The target was a helix-turn-helix protein from Anaerospora, with the sequence: MIKPQYALRLAELRSARGLTQQQLADLTGLTRGRLNNYEQGTREPDLVTLQSLADFFQVTTDFLLGRTDTTGDFTAETMSKIDQALDEDPELLAFWLETKKRPDLQLFLKQVKSASPKAIRQMMTIIKMIEEEESDES

The starting minibinder had the sequence: SDEEQQNAEILLAVLGLMAFILIRKVSDDPEEREEYIREFEKLHEKAMEKAENPDNPEELEEAKKELKKFLREMLRKLQ

Predicted structure:
Amino acid sequence: MIKPQYALRLAELRSARGLTQQQLADLTGLTRGRLNNYEQGTREPDLVTLQSLADFFQVTTDFLLGRTDTTGDFTAETMSKIDQALDEDPELLAFWLETKKRPDLQLFLKQVKSASPKAIRQMMTIIKMIEEEESDES
Amino acid sequence: SDEEQQNAEILLAVLGLMAFILIRKVSDDPEEREEYIREFEKLHEKAMEKAENPDNPEELEEAKKELKKFLREMLRKLQ
């Protein structure tokens, strides 16, 4: 039997955090039985529950519902870590805050699924080629 | 830790993106841009090697400072 996307993604997010259903229930104010029904696809979460789960996992409701393949985690959580890493460099932080508003950068960062050094080097090469091509068009 | 290493590698990718943007803004000359890029890539590769092999966290922090110094210098050239 095919489960809906919210059921599959909820189970994946819980497992990625190393949580049992009971532990997630305690952290979110749900019962374990209700969480199990969500993960089995036998019960749909209402809007309030869906928002609470999305907030807990720091993903969008669109991701939980299967409307997008990006978690939003790479956009929100990663951006926060970068901001924190630049706190001691106010000039660099200011430049970064303006730069991260660019839609092309935000789209690129959403596609980063691995922080391995090899993957990051490959992404850097792609960024260099993109920036050089845009310069030629101007 | 694994999380600290991942955070360091993400920061290095962002610094690289910022460098390529800044270098393009600082100079219209393709040869001058390549010289700045080459200089930055040496510093960046050194930092990536330290992030991949975290035997000495002080060396990683020093490599990050060198990258940030390069970026601050590029910012000053825009002003």

All structures and binding effects described here were computed, not measured.

The first trial was Gly16Ile+Met18Tyr. In the binder's first helix, Gly16 grazed target Met124, while Met18 lay against target Leu92, Phe95 and Trp96. The variant was predicted to bind less tightly than the parent sequence (the best design so far) and was dropped. No reliable pose emerged, so crowding by the larger side chains remained only a conjecture.

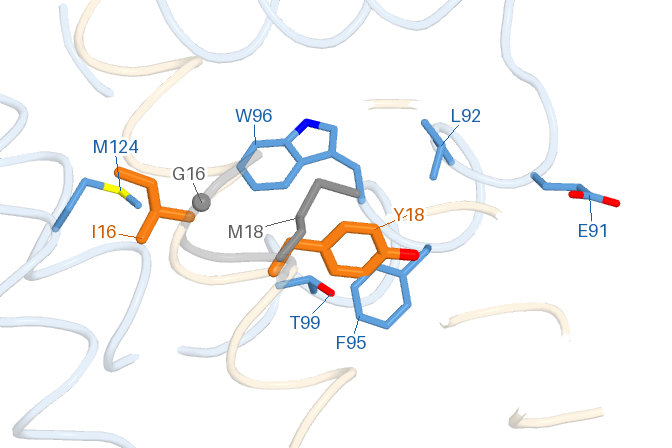
Gly16Ile+Met18Tyr is laid onto the parent's pose near target Leu92, Phe95, Trp96 and Met124, with old side chains gray, new ones orange and target residues blue. The close-ups each come from a single predicted structure, whose polar contacts are dashed; a bond that most other predictions lack is treated as absent in the text.

Trial 2 made Phe20Tyr+Arg24Met. Phe20 rested on target Met124 and Lys128, and Arg24 scarcely reached Glu131 and Ser135. With these mutations the modelled complex strengthened, and both were kept. Tyr20 added target Ile127, while Met24 settled against Glu131 and Glu132, suggesting closer packing along this target helix.

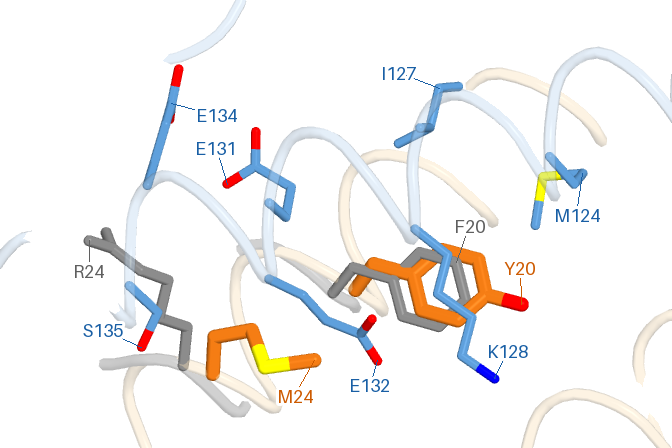
Phe20Tyr+Arg24Met is shown with target Met124, Ile127, Lys128, Glu131 and Glu132.

Trial 3, Glu9Ile+His44Tyr, replaced residues touching target Ala115 and Met124, respectively. Predicted affinity was roughly maintained, and the parent sequence stayed. Both new side chains made only glancing contact. Binder Ile10 and Leu17 gained target Val112 and Phe108, but Tyr20 lost Lys128, so gains and losses perhaps cancelled.

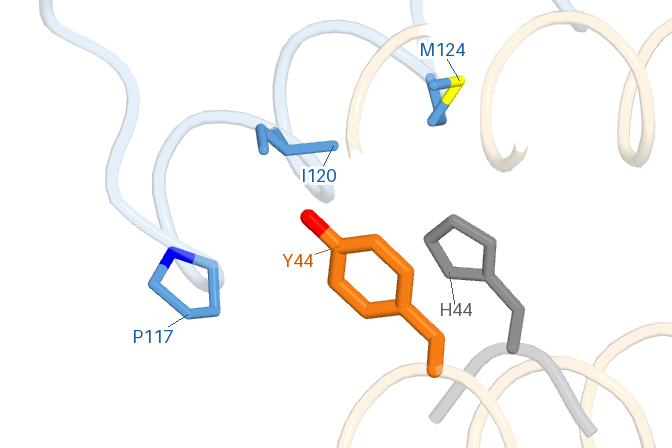
His44Tyr is shown with target Pro117, Ile120 and Met124.

Trial 4 introduced Glu9Leu+Leu17Met. Glu9 met target Ala115, and Leu17 met Leu105 and Ile127. The variant was expected to bind more tightly and became the parent sequence. Leu9 reached target Pro117 and Ile120, Met17 added Phe108 and Leu109, and binder Gln6 hydrogen-bonded to the target backbone at Val112 and Lys113. Either mutation could have helped by covering more nonpolar surface.

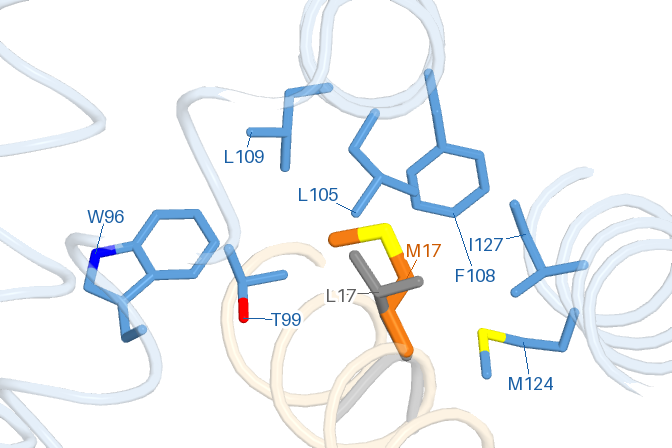
Leu17Met is shown with target Leu105, Phe108, Leu109 and Ile127.

Trial 5 was Leu15Met+Met17Gly. Leu15 brushed target Leu86, whereas Met17 sat among Leu105, Phe108, Leu109 and Ile127. The computed complex weakened, and the pair was discarded. Met15 found no lasting partner, and Gly17 only skimmed target Met124 and Ile127. Glycine probably left a hollow and may also have loosened the helix.

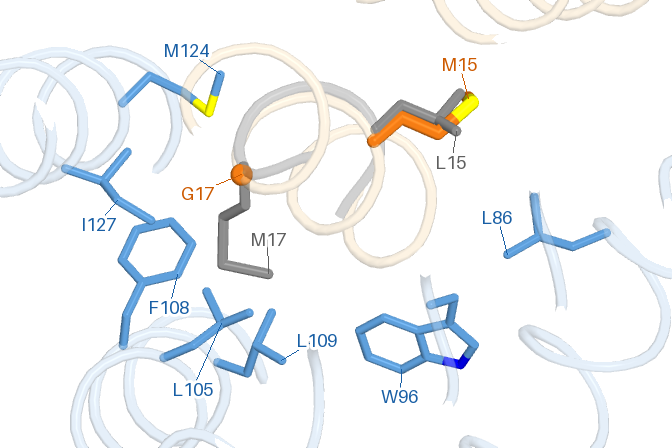
Leu15Met+Met17Gly is shown with target Leu86, Leu105, Phe108 and Ile127.

Trial 6 tested Val14Trp+Leu22Tyr. Val14 touched target Ile82 and Trp96, and Leu22 touched Phe95. Predicted affinity fell sharply, so neither mutation was kept. Tyr22 stayed on Phe95 and Trp14 reached additional target residues, but binder Met18 lost Trp96 and binder Arg33 lost its salt bridge to Asp136. The bulky indole may have wedged the surfaces out of register.

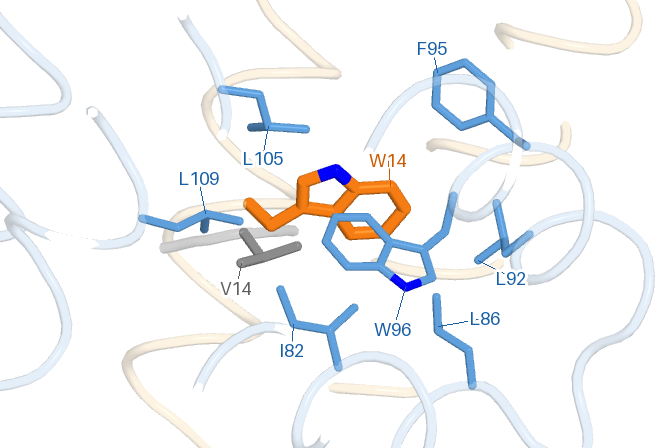
Val14Trp is shown with target Ile82, Leu86, Phe95, Trp96 and Leu105.

Trial 7 made Leu11Tyr+Met48Phe. Leu11 lay on target Ala85, while Met48, in the binder's second helix, covered Pro117, Ile120 and Arg121. The variant was predicted to bind more tightly than the parent sequence and replaced it. Tyr11 added target Leu86, and Phe48 kept methionine's partners. The rings plausibly fitted these surfaces more fully, though their contributions were not separated.

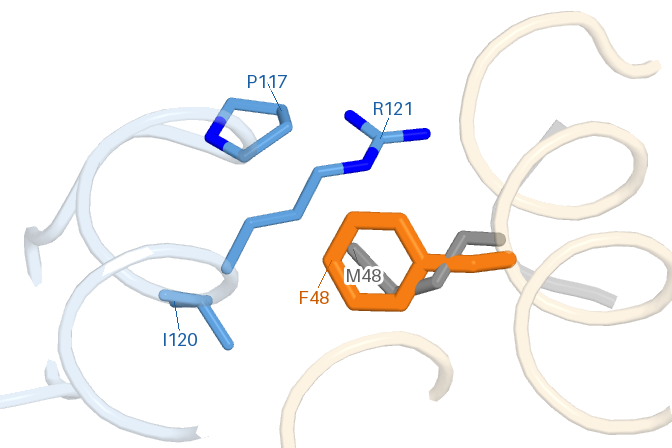
Met48Phe is shown with target Pro117, Ile120 and Arg121.

In trial 8, Met17Ala+Phe48Met, the outgoing Met17 contacted target Leu105, Phe108 and Ile127, and Phe48 covered the Pro117 patch. Owing to the pair, the modelled complex weakened, and the parent sequence stood. Met48 held the same patch, but Ala17 hardly reached its neighbours, probably being too short to fill the space between them.

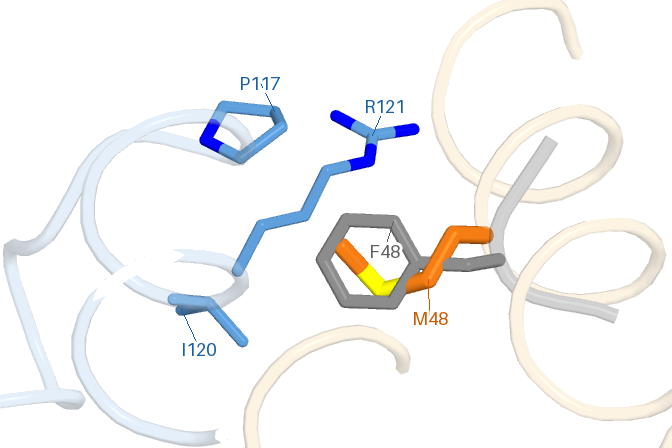
Phe48Met is shown with target Pro117, Ile120 and Arg121.

Trial 9 was Ile10Leu+Met17Asp. Ile10 touched target Phe74 and Val112, and Met17 occupied its nonpolar pocket. Computed affinity decreased greatly, and the variant was rejected. Leu10 exchanged Phe74 for Thr78. Asp17 kept only target Ile127 and came close to Glu131, so charge burial and repulsion were both likely costs.

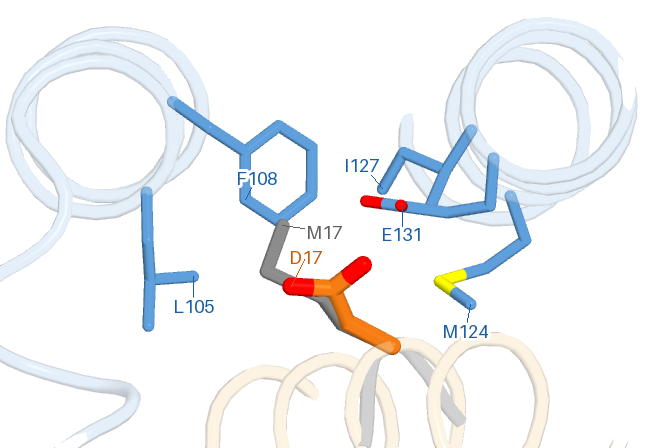
Met17Asp is shown with target Leu105, Phe108, Ile127 and Glu131.

Trial 10 introduced Phe48Ile+Leu71Gln. Phe48 spanned target Pro117, Ile120 and Arg121, and Leu71, in the binder's third helix, met Leu92. The variant was expected to bind far less tightly and was set aside. Ile48 retained only Pro117, while Gln71 placed a polar side chain against Leu92. Hydrophobic packing probably suffered at both sites.

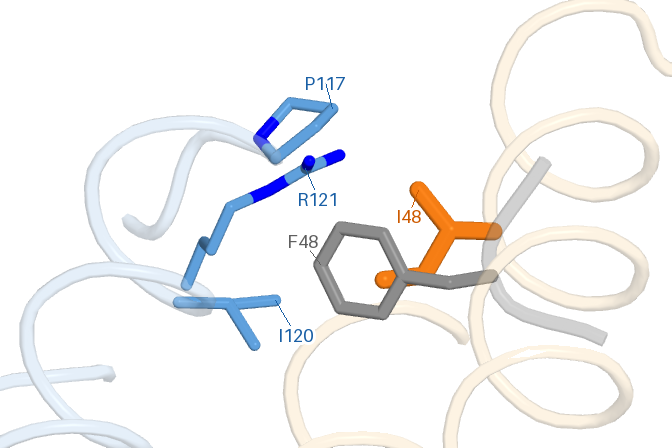
Phe48Ile is shown with target Pro117, Ile120 and Arg121.

Trial 11 combined Glu3Phe+Tyr11Arg+Met18Gln. Glu3 grazed target Lys81, Tyr11 lay on Ala85 and Leu86, and Met18 lay on Phe95 and Trp96. The predicted complex weakened severely, and none was retained. The binder could not be placed with confidence, leaving its contacts unknown, but polar groups at positions 11 and 18 plausibly suited those nonpolar partners poorly.

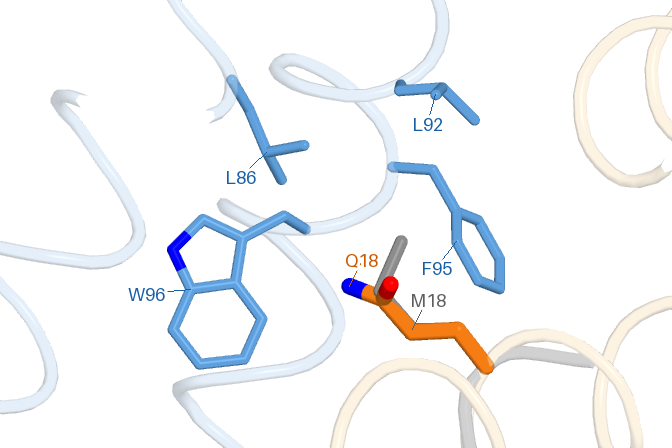
Met18Gln is laid onto the parent's pose near target Leu86, Leu92, Phe95 and Trp96.

Trial 12 was Met17Leu+Glu52Lys+Leu75Ala. Met17 filled its pocket, Glu52 formed a salt bridge with target Arg121, and Leu75 touched Glu91, Leu92 and Phe95. Predicted affinity dropped steeply, leaving the parent sequence unchanged. Leu17 kept only Ile127, Ala75 kept only Glu91, and Lys52 could not pair with arginine. Any of these losses might have contributed.

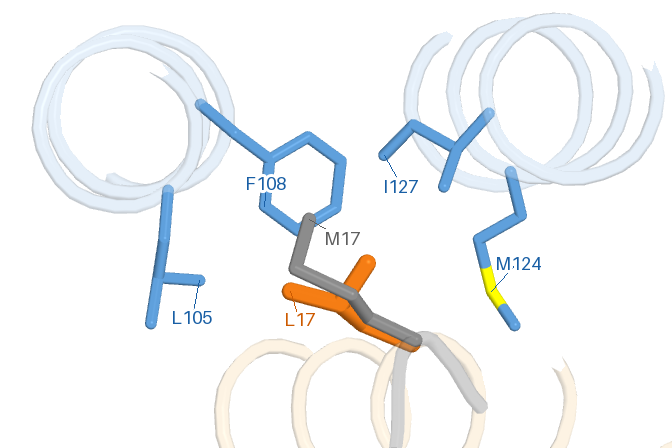
Met17Leu is shown with target Leu105, Phe108, Met124 and Ile127.

Trial 13 made Met18Leu+Met24Arg+Phe48Met. Met18 contacted target Phe95 and Trp96, Met24 lay along Glu131, Glu132 and Ser135, and Phe48 covered the Pro117 patch. The variant was modelled as binding much less tightly and was dropped. Leu18 and Met48 preserved the old contacts. Arg24 formed a salt bridge with target Glu131 but lost Glu132, and binder Arg33 parted from Asp136. These shifts did not fully explain so large a decline.

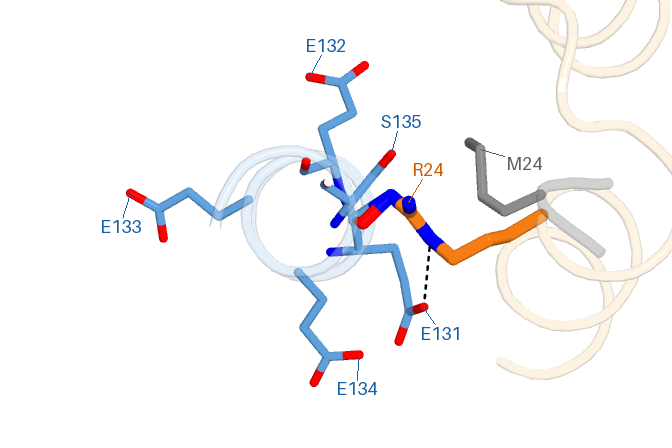
Met24Arg is shown with target Glu131, Glu132 and Ser135.

Trial 14 tested Tyr20Phe+Phe48Met. Tyr20 touched target Met124, Lys128 and Glu131, and Phe48 sat as before. The computed complex weakened, and neither mutation advanced. Phe20 lost Glu131, while Met48 again kept its partners. The missing hydroxyl, the missing ring at position 48, or both may have mattered.

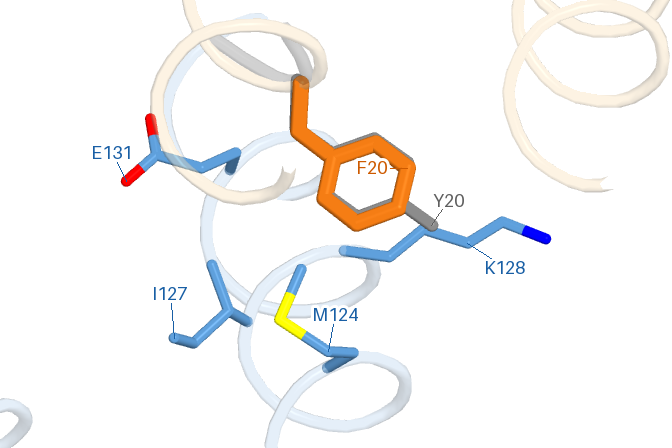
Tyr20Phe is shown with target Met124, Ile127, Lys128 and Glu131.

Trial 15 combined Ala8Ser+Arg72Gly+Leu75Val. Ala8 had no stable target contact, Arg72 paired with target Asp89 and touched Leu92, and Leu75 met Glu91, Leu92 and Phe95. Predicted affinity increased, and all three were carried forward. Ser8 remained uninvolved, Gly72 made little contact, and Val75 kept leucine's partners. Binder Arg76 now paired with Asp89, while binder Lys68 left it for the backbone of target Ala85. The benefit may have come from this rearrangement of neighbours.

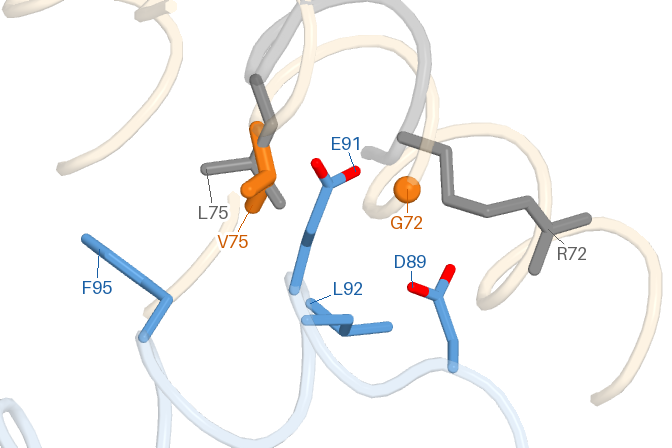
Arg72Gly+Leu75Val is shown with target Asp89, Glu91, Leu92 and Phe95.

Trial 16, Tyr20Leu+Met24Lys, altered two residues lying along the target helix from Met124 to Ser135. The variant was predicted to bind less tightly than the parent sequence and was discarded. Leu20 touched target Ile127 and Lys128 but lost Met124 and Glu131. Lys24 formed a salt bridge with Glu131 but gave up Glu132 and Ser135. The ion pair apparently did not repay the lost packing.

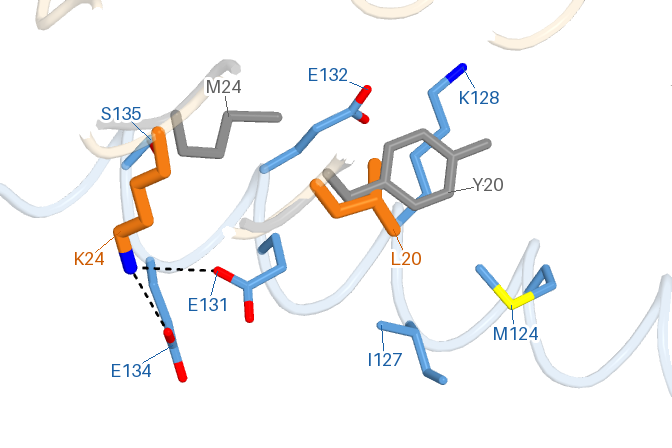
Tyr20Leu+Met24Lys is shown with target Met124, Lys128, Glu131, Glu132 and Ser135.

Trial 17 was Glu52Phe+Gln79Arg. Glu52 touched target Pro117 and paired with Arg121, while the binder's terminal Gln79 had no regular partner. The modelled complex weakened greatly, and the pair was rejected. Phe52 kept only Pro117 and Arg79 stayed unengaged, making the lost salt bridge the likeliest cause.

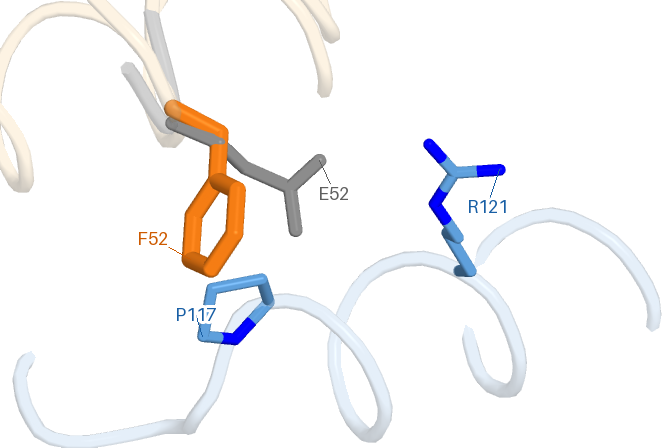
Glu52Phe is shown with target Pro117 and Arg121.

The best design came from trial 15 and carried Ala8Ser+Glu9Leu+Leu11Tyr+Leu17Met+Phe20Tyr+Arg24Met+Met48Phe+Arg72Gly+Leu75Val. It had a confidently modelled interface and was predicted to bind far better than the starting minibinder.

Its sequence was: SDEEQQNSLIYLAVLGMMAYILIMKVSDDPEEREEYIREFEKLHEKAFEKAENPDNPEELEEAKKELKKFLGEMVRKLQ

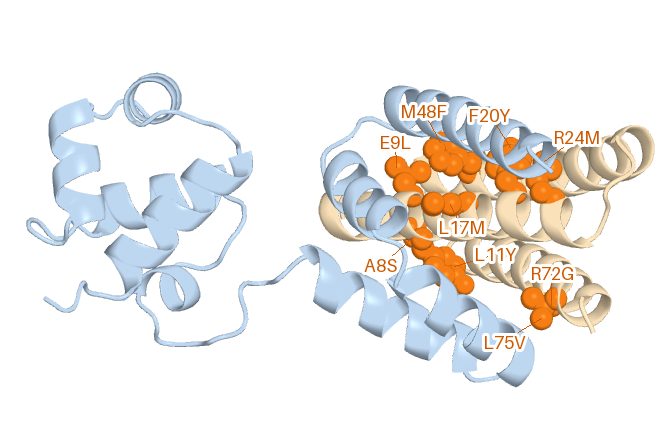
The whole final complex is shown with the target pale blue, the binder pale orange and the side chains that differ from the start as orange spheres.

The predictions favored a largely nonpolar face on the binder's first helix, although mutations always came in groups and individual preferences were therefore inferred. Methionine suited position 17, reaching target Leu105, Phe108 and Ile127. A compact Val14 and a flexible Met18 suited the surface around target Trp96, flanked by Leu9 and Tyr11 earlier in the helix. Tyr20 and Met24 covered the target from Met124 to Ser135. On the second helix, the models favored aromatic Phe48 over target Pro117 and acidic Glu52 beside Arg121. On the third, they favored aliphatic Leu71 and Val75 against target Leu92, with Arg76 near Asp89 and Glu91.

The predictions argued against small or charged residues at binder position 17, polar ones at 18 and 71, great bulk at 14, and removal of the ring at 48 or the acid at 52. They also disfavored variants with a positive charge at 24, even when it formed a salt bridge.